Supplementary note: single and combined changes in a nanobody modelled against a helix-turn-helix protein

The surface covered by the binder was a mostly greasy face formed by helices of the target, with polar groups along its rim and a short polar stretch beyond it. The target was a sigma factor-like helix-turn-helix DNA-binding protein from Micromonospora violae; the chain used may be one domain of it. The binder was a nanobody, a single antibody domain that makes contact largely through three loops, CDR1, CDR2 and CDR3. Both chains are numbered sequentially from their first residue.

Target sequence: MDQNLRVLRPDDTTELHVALLQALATLPVRDQAIVVLRHWEDQSVEAVASTLDISVSVVKMQNARALTKLRTLLGQDFVRI

Starting binder sequence: QVQLQESGGGLVQAGGSLRLSCAASGSIANAYYLGWYRQAPGKLRELVAAIVSRPFESYADSVKGRFTISRDNAKNTVYLQMNSLKAEDTAVYYCNAALSDSSGKENYWGQGTQVTVSS

On the target, L21, L24, A25, V29, A33, V36, L37 and W40 supplied the greasy face, Q32, E41 and Q43 added polar groups, and S50, T51, L52 and D53 made up the stretch beyond. In the starting model, binder F56 (CDR2) lay against L21, L24, Q32, V36 and W40, while V52 covered A33, V36 and L37. Binder S53 and S58 hydrogen-bonded to E41 and Q32. Binder Y32 and Y33 (CDR1) and N107 (CDR3) reached the region around T51, and framework residue R45 formed a salt bridge with D53. Structures and binding outcomes alike were computed, not measured in any experiment. Each step below altered the template, meaning the best design up to that point.

Step 1 made the change S to R at position 53, in CDR2. The modelled interaction got weaker, and the template was kept. S53 had hydrogen-bonded to E41 and rested against it; R53 had no reliably predicted position. Opposite charges on arginine and E41 might have been expected to help, so the contacts do not explain the result.

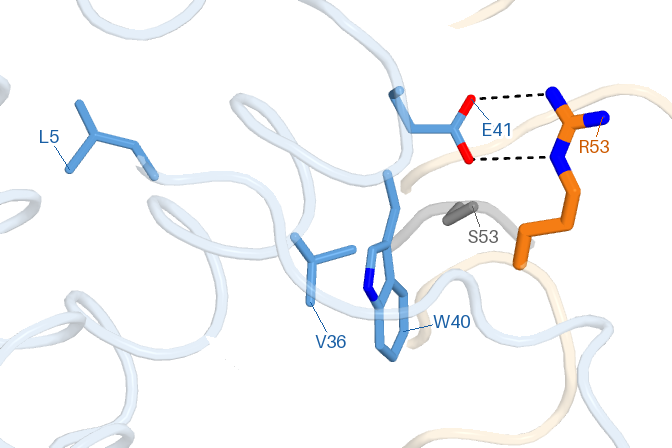
Close-up of S to R at position 53 (old side chain gray, new one orange, target residues blue), with target residues L5, V36, W40 and E41. Dashes in these pictures mark polar contacts in a single prediction; only those that persist from model to model count as bonds in the text.

Step 2 made the change N to R at position 96, in CDR3. The modelled interaction got stronger, and R96 entered the template. N96 had only grazed target T51, whereas the R96 side chain hydrogen-bonded to the backbone of S50 and T51 and lay against T51. Binder W109 also came to rest on D53, while N107 lost its bond to the S50 backbone. The longer, hydrogen-bonding arginine probably suited this polar stretch.

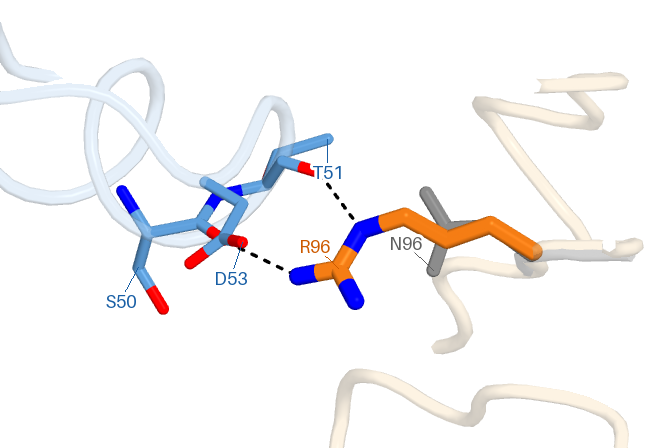
Close-up of N to R at position 96, with target residues S50, T51 and D53.

Step 3 made the change F to Y at position 56, in CDR2. By the computed score the variant was far inferior, and F56 stayed. The phenylalanine had been in contact with L21, L24, Q32, V36 and W40; the tyrosine could not be placed with confidence. The added hydroxyl may have been poorly tolerated among these largely greasy neighbours in this template.

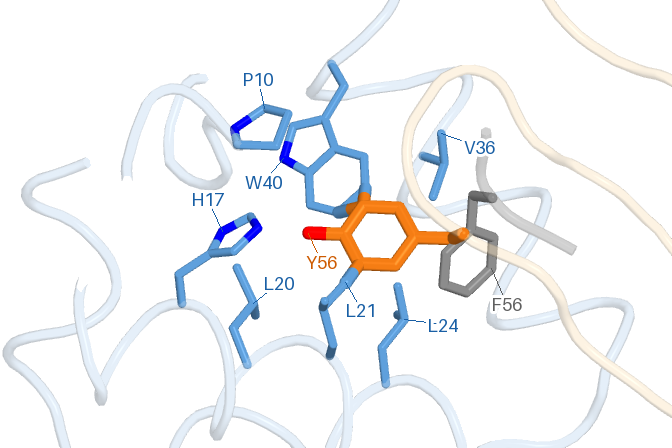
Close-up of F to Y at position 56, with target residues P10, H17, L20, L21, L24, V36 and W40.

Step 4 made the change N to Q at position 107, in CDR3. The variant was inferior by the computed score, so N107 was retained. N107 had hydrogen-bonded to S50; Q107 did so too, and added a hydrogen bond to T51 and packing against both residues. The contact list therefore grew while the prediction worsened, and nothing in it accounts for the loss.

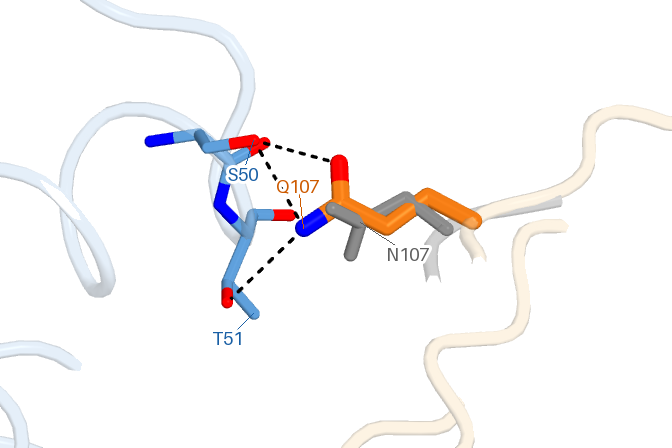
Close-up of N to Q at position 107, with target residues S50 and T51.

Step 5 combined F to D at position 56, R to L at position 96 and N to L at position 107. The modelled interaction became much weaker, and all three changes were dropped. In the template, F56 filled the greasy face, R96 bonded to the backbone of S50 and T51, and N107 bonded to S50. None of the replacements had a dependable predicted position. A likely reason is that aspartate put a charge among greasy residues while the leucines could not replace the side-chain hydrogen bonds, although the three effects cannot be separated.

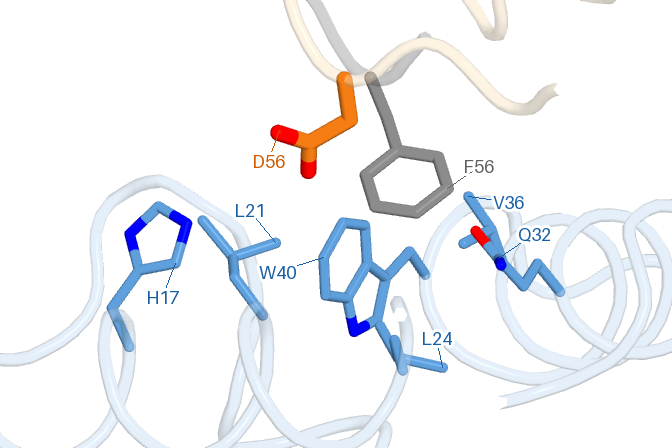
Close-up of F to D at position 56, the variant laid onto the earlier design's pose, with target residues H17, L21, L24, Q32, V36 and W40.

Step 6 combined Y to W at position 32, S to G at position 58 and R to I at position 96. The result was far inferior by the computed score, and the template did not change. Y32 had rested on L37 and Q43, S58 on Q32, and R96 had held the backbone of S50 and T51; the model was unsure where any of the new residues sat. Isoleucine cannot make the arginine's side-chain hydrogen bonds, which may have contributed, but the share of each change is unknown.

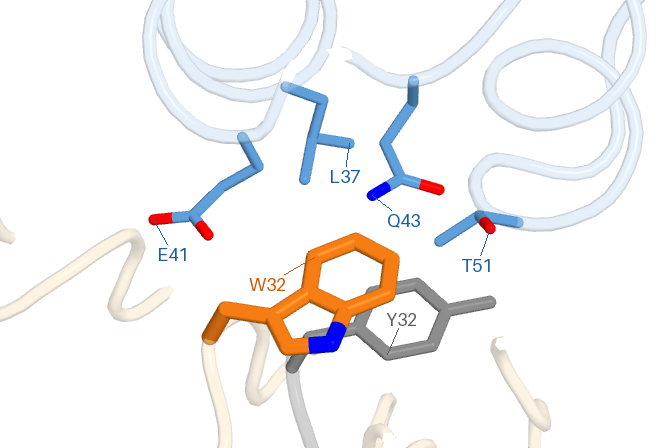
Close-up of Y to W at position 32, with target residues L37, E41, Q43 and T51.

Step 7 made the change Y to F at position 59, in CDR2. The modelled interaction was essentially unchanged, and Y59 was kept. Both side chains merely grazed target V29, so the lost hydroxyl probably had no important partner there.

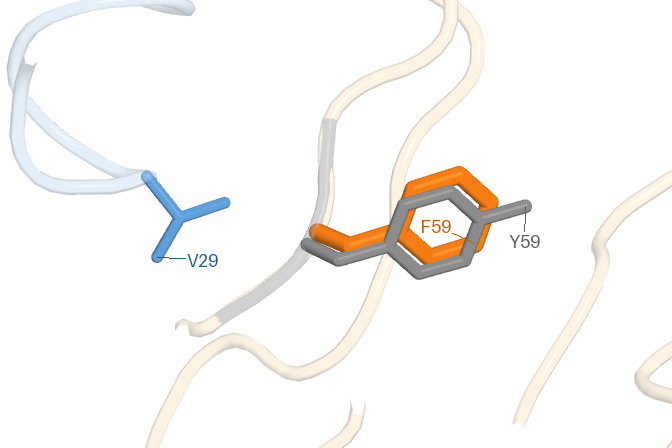
Close-up of Y to F at position 59, with target residue V29.

Step 8 combined Y to R at position 32, Y to F at position 33 and S to G at position 58. The modelled interaction got much stronger, and all three changes entered the template. R32 gave up the tyrosine's packing on L37 and Q43 for a hydrogen bond to T51. F33 kept the contacts of Y33 with T51 and L52, and G58 only skimmed V29 and Q32, where S58 had rested on Q32. Elsewhere, binder A98 met T51, N107 bonded to the S50 backbone, and W109 bonded to D53. The added polar contacts around S50 to D53 plausibly helped, but the gain belongs to the set, not to any one member.

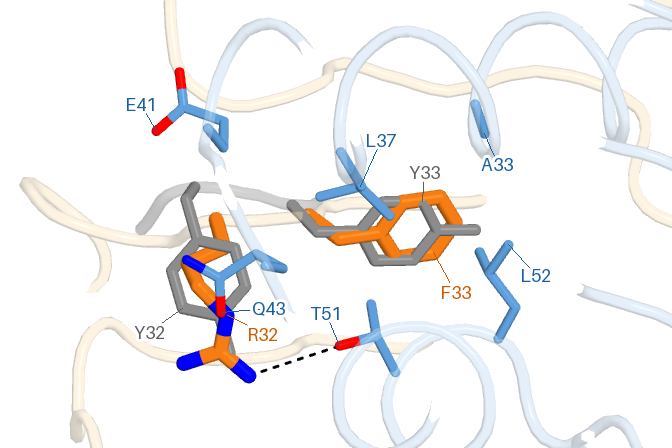
Close-up of Y to R at position 32 and Y to F at position 33, with target residues A33, L37, E41, Q43, T51 and L52.

Step 9 combined F to Y at position 33, R to V at position 96 and A to Q at position 98. By the computed score this was far inferior, and the template stood. F33 had packed on T51 and L52, R96 had bonded to the backbone of S50 and T51, and A98 had touched T51; no replacement was placed with confidence. Valine's inability to make the arginine's hydrogen bonds is one plausible cause, though the changes were not tested apart.

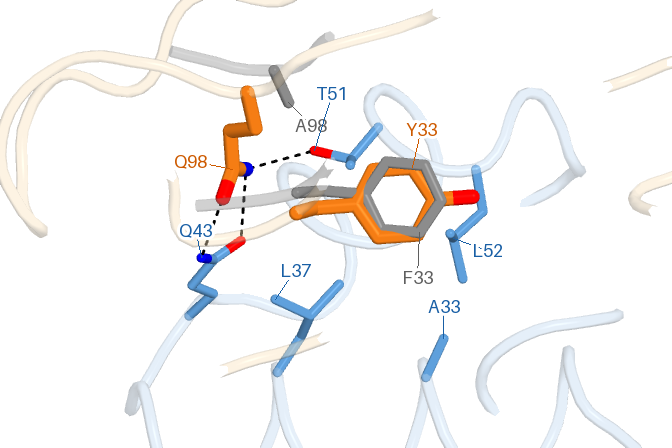
Close-up of F to Y at position 33 and A to Q at position 98, with target residues A33, L37, Q43, T51 and L52.

Step 10 made the change F to Y at position 56, now in a template carrying R32, F33, G58 and R96. The variant was superior by the computed score, and Y56 entered the template. F56 had packed on L24, Q32, V36 and W40; Y56 kept these contacts, added L21 and hydrogen-bonded to Q32. That bond probably gave the hydroxyl a use. The same change had fared far worse in step 3, before R32, F33 and G58 were present, so its effect depended on the surrounding design; which of those three mattered is not known.

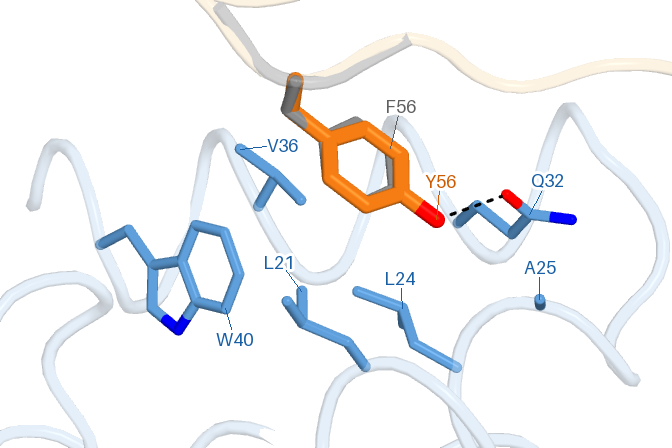
Close-up of F to Y at position 56, with target residues L21, L24, A25, Q32, V36 and W40.

Step 11 made the change Y to F at position 59. The modelled interaction stayed about level, as it had in the earlier template, and Y59 was retained. Either residue made only light contact with V29 and Q32, which fits the small effect of removing a hydroxyl.

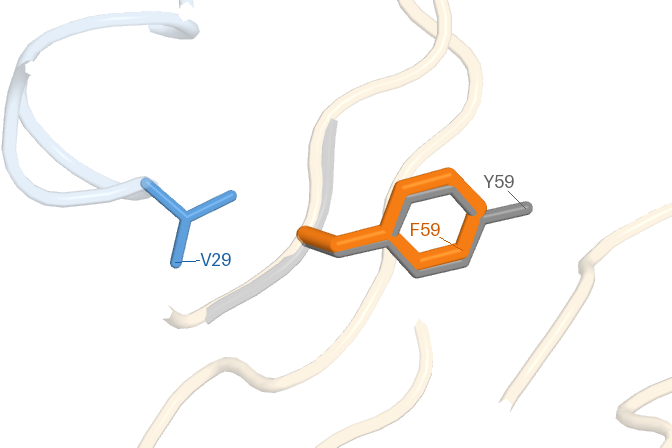
Close-up of Y to F at position 59 in the later template, with target residue V29.

Step 12 made the change P to S at position 55, in CDR2. The computed score hardly moved, and P55 was kept. The proline had no lasting contact with the target, and the serine only brushed P10, so there was little interaction to gain or lose.

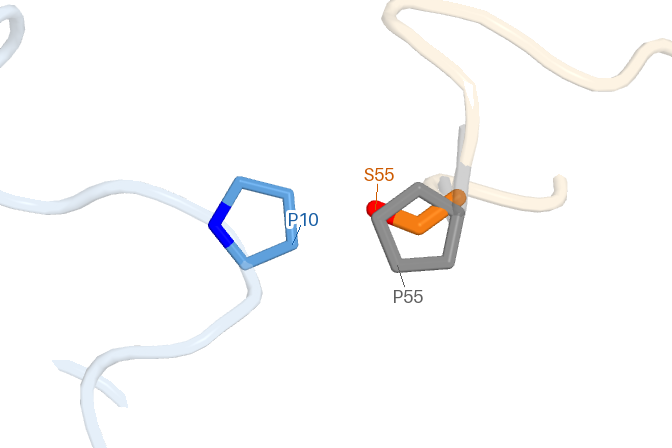
Close-up of P to S at position 55, with target residue P10.

Step 13 made the change Y to L at position 59. Again the modelled interaction was about the same, and the template was left alone. L59 skimmed V29 and Q32 just as Y59 had, suggesting that an aromatic ring was not needed at this lightly used position.

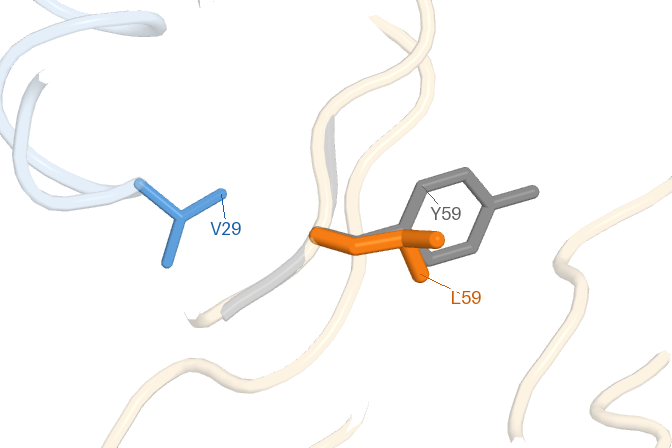
Close-up of Y to L at position 59, with target residue V29.

Step 14 made the change G to W at position 58, in CDR2. The modelled interaction got weaker, and G58 remained. Where glycine had only skimmed V29 and Q32, W58 packed on L24, Q32, V36 and W40, and A60 gained contact with V29. In exchange, Y56 lost its packing on L24 and its bond to Q32, though it bonded to H17, and V52 lost A33. The bulky tryptophan probably displaced contacts that its neighbours were already making.

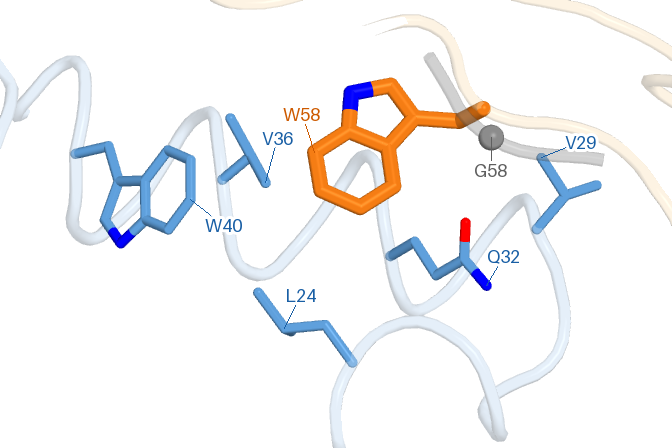
Close-up of G to W at position 58, with target residues L24, V29, Q32, V36 and W40.

Step 15 combined F to S at position 33, Y to F at position 59 and N to Y at position 107. The variant was far inferior by the computed score, and none of the changes was kept. F33 had packed on T51 and L52, and N107 had bonded to S50 through both its side chain and its backbone; the new residues had no trustworthy placement. Since Y to F at position 59 was neutral alone, the loss more likely came from the other two, perhaps partly because serine offers much less greasy surface than phenylalanine.

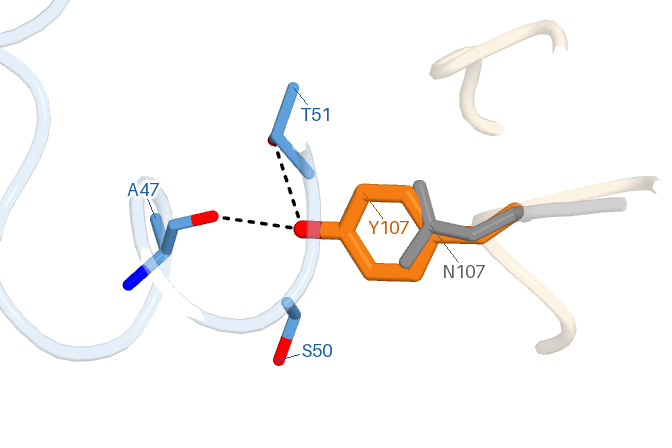
Close-up of N to Y at position 107, with target residues A47, S50 and T51.

Step 16 made the change G to H at position 58. The modelled interaction got weaker, and the template kept its glycine. H58 hydrogen-bonded to Q32 and packed on it, and A60 touched V29, but Y56 lost its own bond to Q32 and its packing on L24 and V36. As with tryptophan, the larger side chain probably competed with Y56.

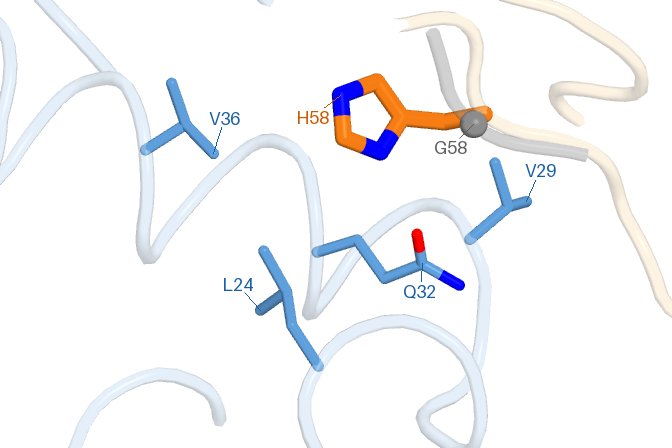
Close-up of G to H at position 58, with target residues L24, V29, Q32 and V36.

The best design overall was therefore the template from step 10, carrying R32, F33, Y56, G58 and R96. Its modelled interaction was much stronger than that of the starting design, and its interface was predicted with confidence.

Final binder sequence: QVQLQESGGGLVQAGGSLRLSCAASGSIANARFLGWYRQAPGKLRELVAAIVSRPYEGYADSVKGRFTISRDNAKNTVYLQMNSLKAEDTAVYYCRAALSDSSGKENYWGQGTQVTVSS

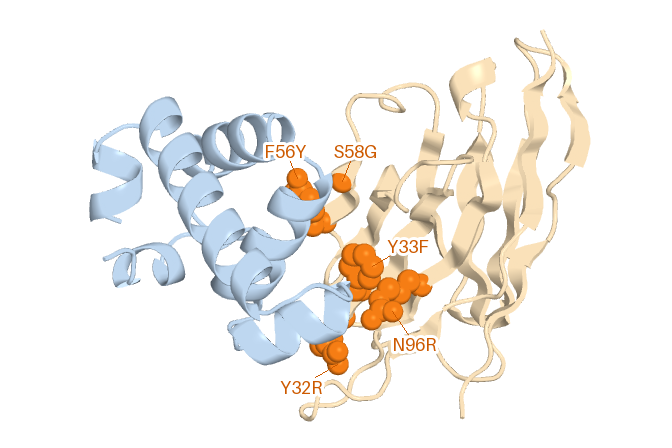
The whole final complex, target pale blue and binder pale orange, with the side chains that differ from the start as orange spheres.

Taken together, the predictions favored a binder that covers the greasy face with CDR2 and grips the S50 to D53 stretch with polar groups. Position 56 carried the first task and called for an aromatic side chain: tyrosine was preferred in the final setting, phenylalanine in the earlier one, and aspartate appeared only in a combination that failed badly. V52 and L47 added greasy contacts but were never varied. Position 58, beside this patch, favored glycine over tryptophan or histidine in the later template, so extra bulk there is best avoided. For the second task, arginine at position 96 was favored over asparagine, and greasy replacements occurred only in combinations that did much worse. Asparagine at 107 was preferred to glutamine, and serine at 53, facing E41, to arginine. R32 and F33 arrived together with G58, so their separate worth remains open, as does that of A98. Positions 55 and 59 tolerated the changes tried alone and offered little to gain. New contacts are best judged by what they displace: at position 58 they came at the expense of Y56, and at 107 they brought no predicted benefit.